Client: The target is tryptophan synthase from flowering plants (Mesangiospermae), possibly just one domain, and the starting design is a 64-residue minibinder.

Target: PSQRKSPRHLTAGTPSRGASQQPGRSPPAATMGDGKRSVAETFSNLRERGKTAFIPFITAGDPDLATTSKALRILDSCGSDVIELGVPYSDPLADGPVIQAAASRALKKGTKLGSVLAMLTEVIPELSCPIVLFTYYNPILKSGVRNFMAKIKQAGVHGLVVPDLPLEETTLLRSEATMHDIELVLLTTPTTPTERMKEITKASEGFVYLVS

Starting binder: QYGFSLVVNIAELVEEFEKMSPEELAEKLREREKEERERVRKELGMDEETFEEALAKGYKAVSQ

How does it sit?

Consultant: Every structure and outcome here is computed, not measured. Binder residues 6 to 8 pair backbone to backbone with the target strand at Ile55 and Phe57. The binder's first helix rests against target Ala71, Ile74 and Leu75, and its second covers target Cys78 and Phe54. Its tail runs alongside target residues 206 to 208. This design is our reference until a variant scores above it.

Client: What happens with Ala26→Glu and Lys57→His?

Consultant: Predicted affinity is lower, and the variant cannot be placed reliably. Binder Ala26 sits against target Cys78, while Lys57 has no regular partner. A larger, charged group may fit poorly beside that cysteine, though either change could be responsible.

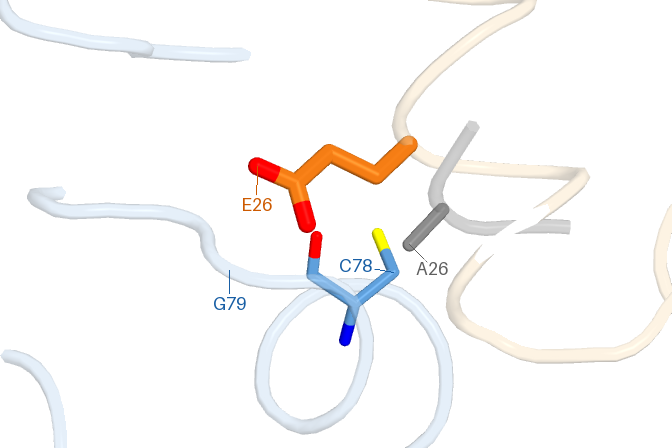
Ala26→Glu near target Cys78 and Gly79, with the old side chain gray, the new one orange and target residues blue. In every panel, a dashed line is a polar contact in that particular model; the text follows the consensus of the predictions, so the two can differ.

Client: And Val8→Phe with Gly58→Arg?

Consultant: This scores below the reference, with no dependable binding geometry. Binder Val8 and Gly58 make backbone hydrogen bonds to target Phe57 and Val208 respectively, so added bulk may disturb that pairing.

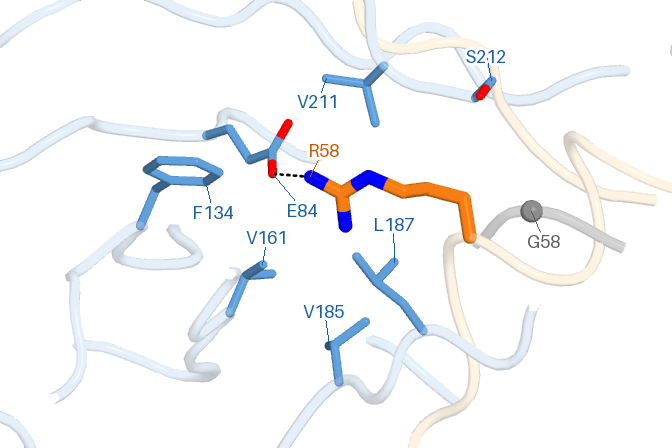
Gly58→Arg, with target residues including Glu84, Phe134 and Leu187.

Client: How about Tyr2→Trp and Pro22→Ser?

Consultant: Predicted binding is improved, making this the reference. In the binder's opening loop, Tyr2 lies against target Thr52, whereas tryptophan reaches the hydrophobic Phe43, Ile55 and Phe207. Binder position 22 only grazes target Ser77 and Cys78 either way, so the larger ring is the likelier cause, although it is not isolated.

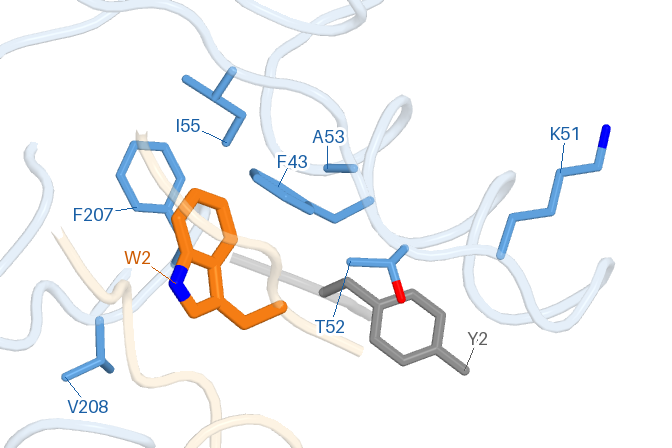
Tyr2→Trp among target Phe43, Thr52, Ile55 and Phe207.

Client: What do Ser5→Asp and Leu6→Phe do?

Consultant: They give a poorer predicted binder. Binder Ser5 hydrogen-bonds to target Glu84, and aspartate puts a like charge there, probably causing repulsion. Binder Phe6 keeps the backbone pairing and adds packing against target residues 54 to 56, but the binder shifts and its Lys60 loses a salt bridge to target Glu84.

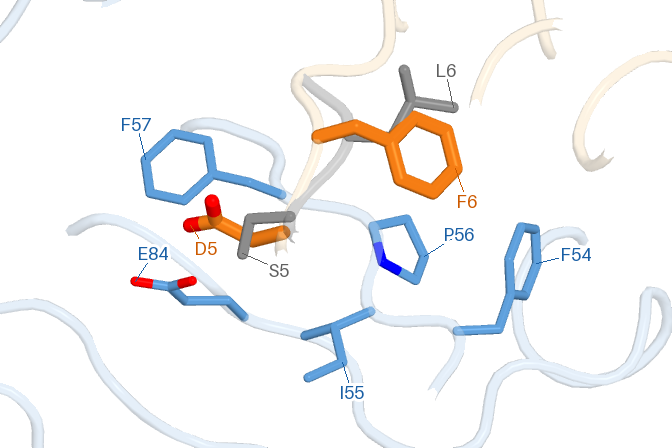
Ser5→Asp and Leu6→Phe beside target Phe54 to Phe57 and Glu84.

Client: What about Trp2→Ile with Phe4→Tyr?

Consultant: Predicted affinity is much lower. Isoleucine gives up tryptophan's hydrophobic contacts and merely brushes target Val208, and the binder moves. Its position 4 stays marginal, which suggests that losing the large ring matters more.

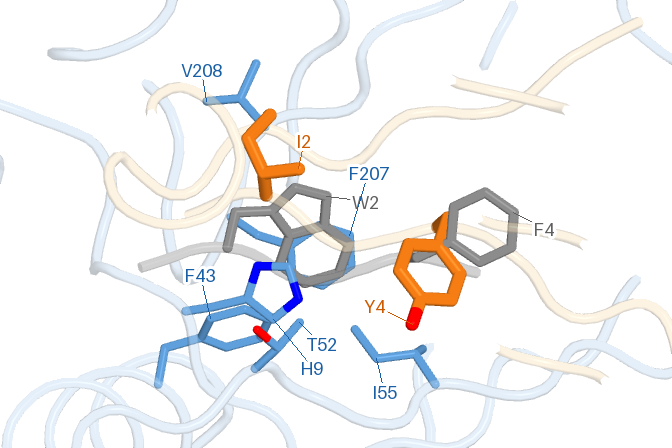
Trp2→Ile and Phe4→Tyr, with target Phe43, Ile55, Phe207 and Val208.

Client: And Ser22→Ile with Val62→Arg?

Consultant: This is predicted to bind more tightly and becomes the reference. In the binder's tail, Val62 contacts target Tyr209. Arginine keeps that contact, extends along target Phe57 and Phe134, forms a salt bridge with Asp95 and bonds through its backbone to Leu210. Its long stem and charged tip seem to suit an aromatic surface bordered by an acid. Binder Ile22 also settles against target Ser77, so both changes may contribute.

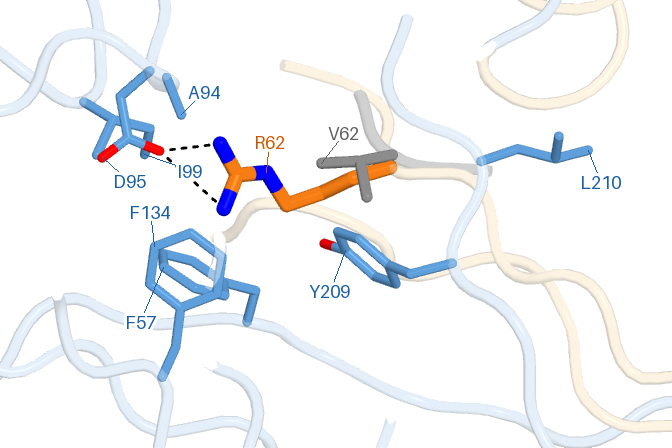
Val62→Arg amid target Phe57, Asp95, Phe134 and Tyr209.

Client: How do Val7→Leu, Phe17→Leu and Leu29→Val fare?

Consultant: Predicted binding is greatly reduced, and no trustworthy placement emerges. In the reference, binder Val7 meets target Phe57 and Ile99, Phe17 meets target Ile74, and Leu29 meets target Phe54 and Cys78. All remain hydrophobic, so shape probably matters at one or more of these sites.

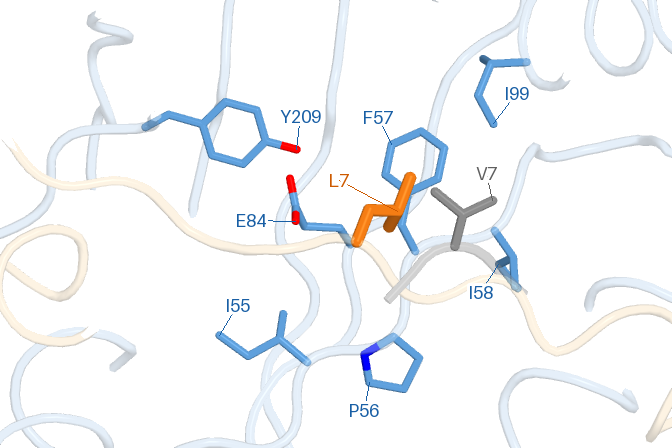
Val7→Leu, overlaid on the earlier design's pose, near target Phe57 and Ile99.

Client: What of Arg37→Thr and Lys57→Gly?

Consultant: The variant scores far below the reference. Both binder residues lose only faint contacts, which hardly explains the size of the drop, though some contacts elsewhere also disappear. Threonine and glycine may destabilize the helices they occupy.

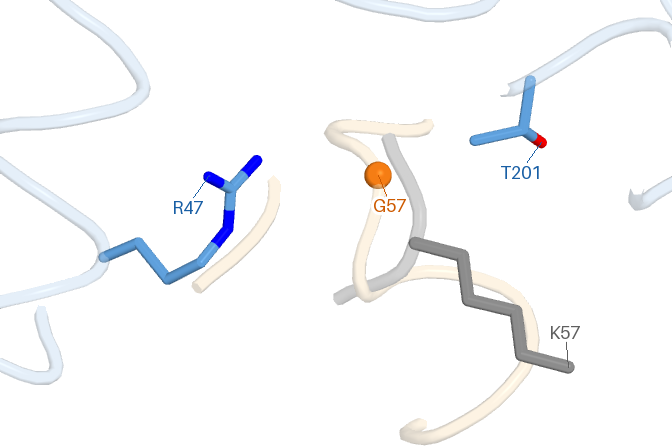
Lys57→Gly, with target Arg47 and Thr201.

Client: And Leu6→Glu with Ala11→Gly?

Consultant: It is a much poorer predicted binder. Binder position 6 keeps its backbone bonds and position 11 loses just a light touch on target Pro63, so the contacts explain little. A charge near target Phe54, or a glycine loosening the first helix, could be costly.

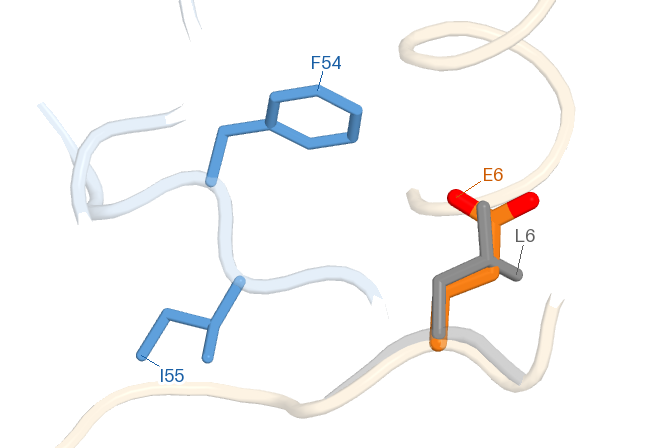
Leu6→Glu beside target Phe54 and Ile55.

Client: What follows from Ile10→Ser and Arg30→Ile?

Consultant: Predicted affinity is far lower, and the binder sits differently. Its Ile10 nestles among target Ile58, Pro63, Thr67, Thr68 and Ala71, a patch serine only skims. Binder Arg30 lies on target Phe54 and hydrogen-bonds to the Gly79 backbone, while isoleucine does neither. Either loss could matter.

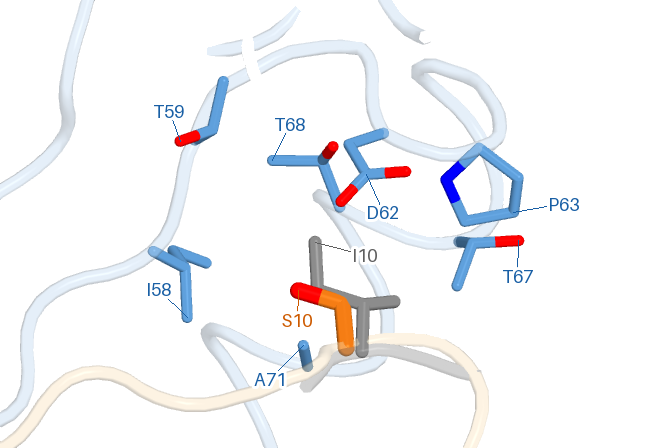
Ile10→Ser near target Ile58, Pro63, Thr67 and Ala71.

Client: How about Gln1→Leu and Arg30→Asn?

Consultant: This is predicted to bind more weakly. Binder position 1 stays on target Phe43, trading Arg47 for Gly206 and Phe207. Binder Asn30 loses the bond to target Gly79 and most contact with Phe54, suggesting that arginine's reach is useful.

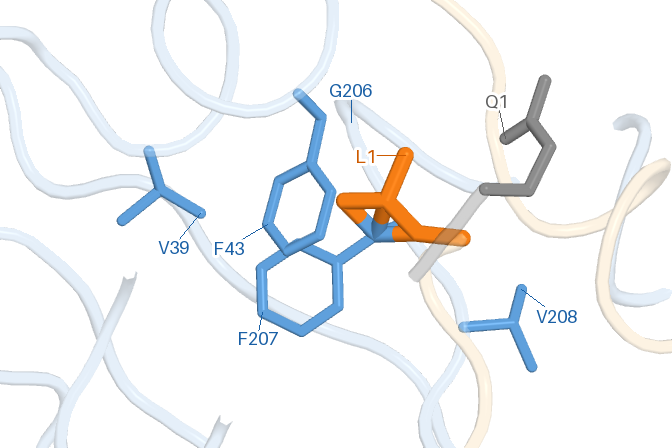
Gln1→Leu, with the old binder overlaid on the new pose, near target Phe43, Gly206 and Phe207.

Client: And Ala11→Met, Ile22→Glu and Glu33→Trp?

Consultant: Predicted binding is sharply reduced. Binder Met11 and Trp33 turn marginal positions into packing sites, the first around target Phe57 and Ile99, the second on target Phe54. Binder Glu22 swaps packing for a hydrogen bond to target Ser77. However, the binder adopts another pose, so these contacts may come at the expense of the overall fit.

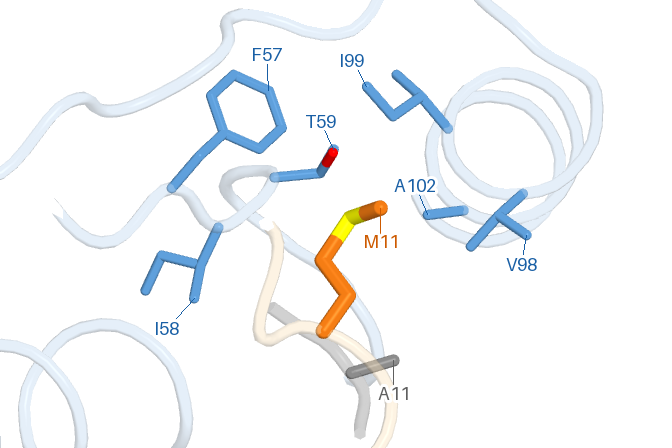
Ala11→Met, with the old binder overlaid on the new pose, near target Phe57, Val98 and Ile99.

Client: What about Ile10→Ala with Lys60→Phe?

Consultant: Predicted binding is essentially unchanged, so the reference stays. Binder Ala10 loses most of isoleucine's packing. Binder Phe60 gives up the salt bridge to target Glu84 but adds packing on Ile55, Phe207 and Val208. A loss and a gain may cancel, or both may be small.

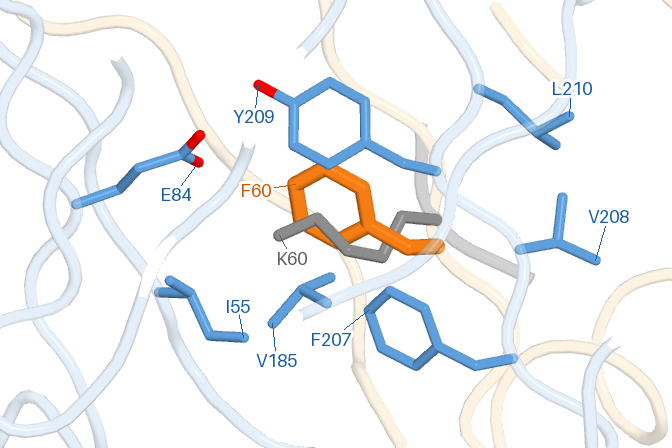
Lys60→Phe among target Ile55, Glu84, Phe207 and Tyr209.

Client: And Trp2→Phe with Ala26→Arg?

Consultant: That scores below the reference. Phenylalanine holds target Phe43 but exchanges Val39, Ile55, Val82 and Phe207 for Arg47 and Ala53, plausibly filling the hydrophobic patch less well. Binder Arg26 still contacts target Cys78, although nearby binder Arg30 loses its bond to target Gly79.

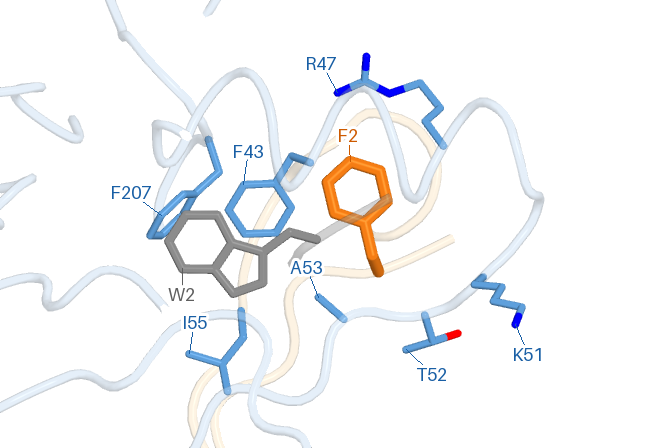
Trp2→Phe near target Phe43, Arg47, Ala53 and Ile55.

Client: What happens with Leu6→Tyr, Tyr59→Ala and Lys60→Tyr?

Consultant: Predicted affinity is higher, and all three changes are kept. Binder Tyr60 replaces lysine's salt bridge to target Glu84 with a hydrogen bond, while its ring gains Phe134, Val161 and Leu187. Tyrosine seems suited to an acid in hydrophobic surroundings. Binder Tyr6 adds packing on target Phe54. The gain comes despite lost backbone bonds at binder positions 59 and 60, and Ala59 retaining only target Leu210 from a broad set of contacts. No single change can take the credit.

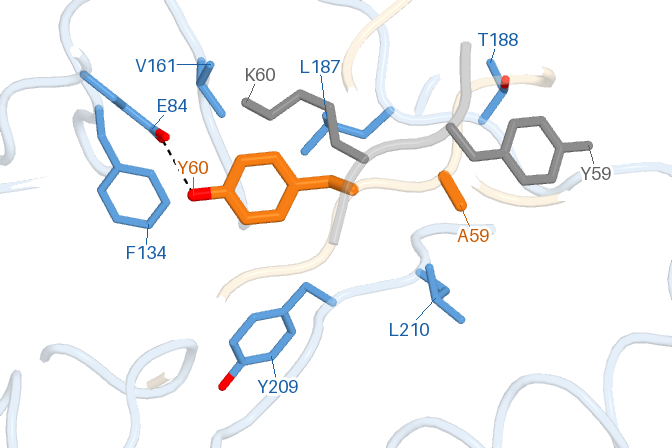
Lys60→Tyr and Tyr59→Ala, with target Glu84, Phe134, Tyr209 and Leu210.

Client: Which design is best overall?

Consultant: That one, a far better predicted binder than the start, with a confidently modelled interface. It carries Trp2, Tyr6, Ile22, Ala59, Tyr60 and Arg62.

Final binder: QWGFSYVVNIAELVEEFEKMSIEELAEKLREREKEERERVRKELGMDEETFEEALAKGAYARSQ

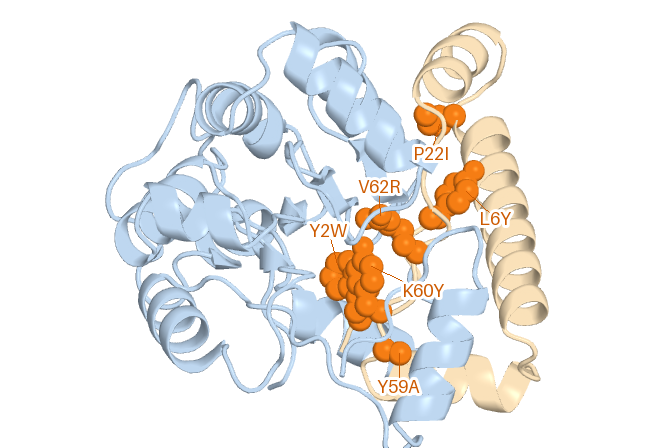
The final complex, with the target pale blue, the binder pale orange and side chains differing from the start as orange spheres.

Client: So what does this target want from a binder?

Consultant: The predictions favor backbone pairing from binder residues 6 to 8, with compact valines at 7 and 8 and a neutral hydrogen-bonding residue at 5 facing target Glu84. They favor hydrophobic binder residues at 13, 17, 22, 25 and 29, plus a small Ala26, along the target helix from Lys70 to Cys78. At the binder's ends, they favor tryptophan at 2 against target Phe43 and Ile55, tyrosine at 60 beside target Glu84, and arginine at 62 reaching target Asp95. Binder Arg30 appears worth keeping for target Phe54 and Gly79.

Because the changes come in groups, the cautions are inferences too: avoid acids at binder positions 5 and 6, smaller side chains at 2 and 30, glycine in the helices, and added bulk that displaces the binder.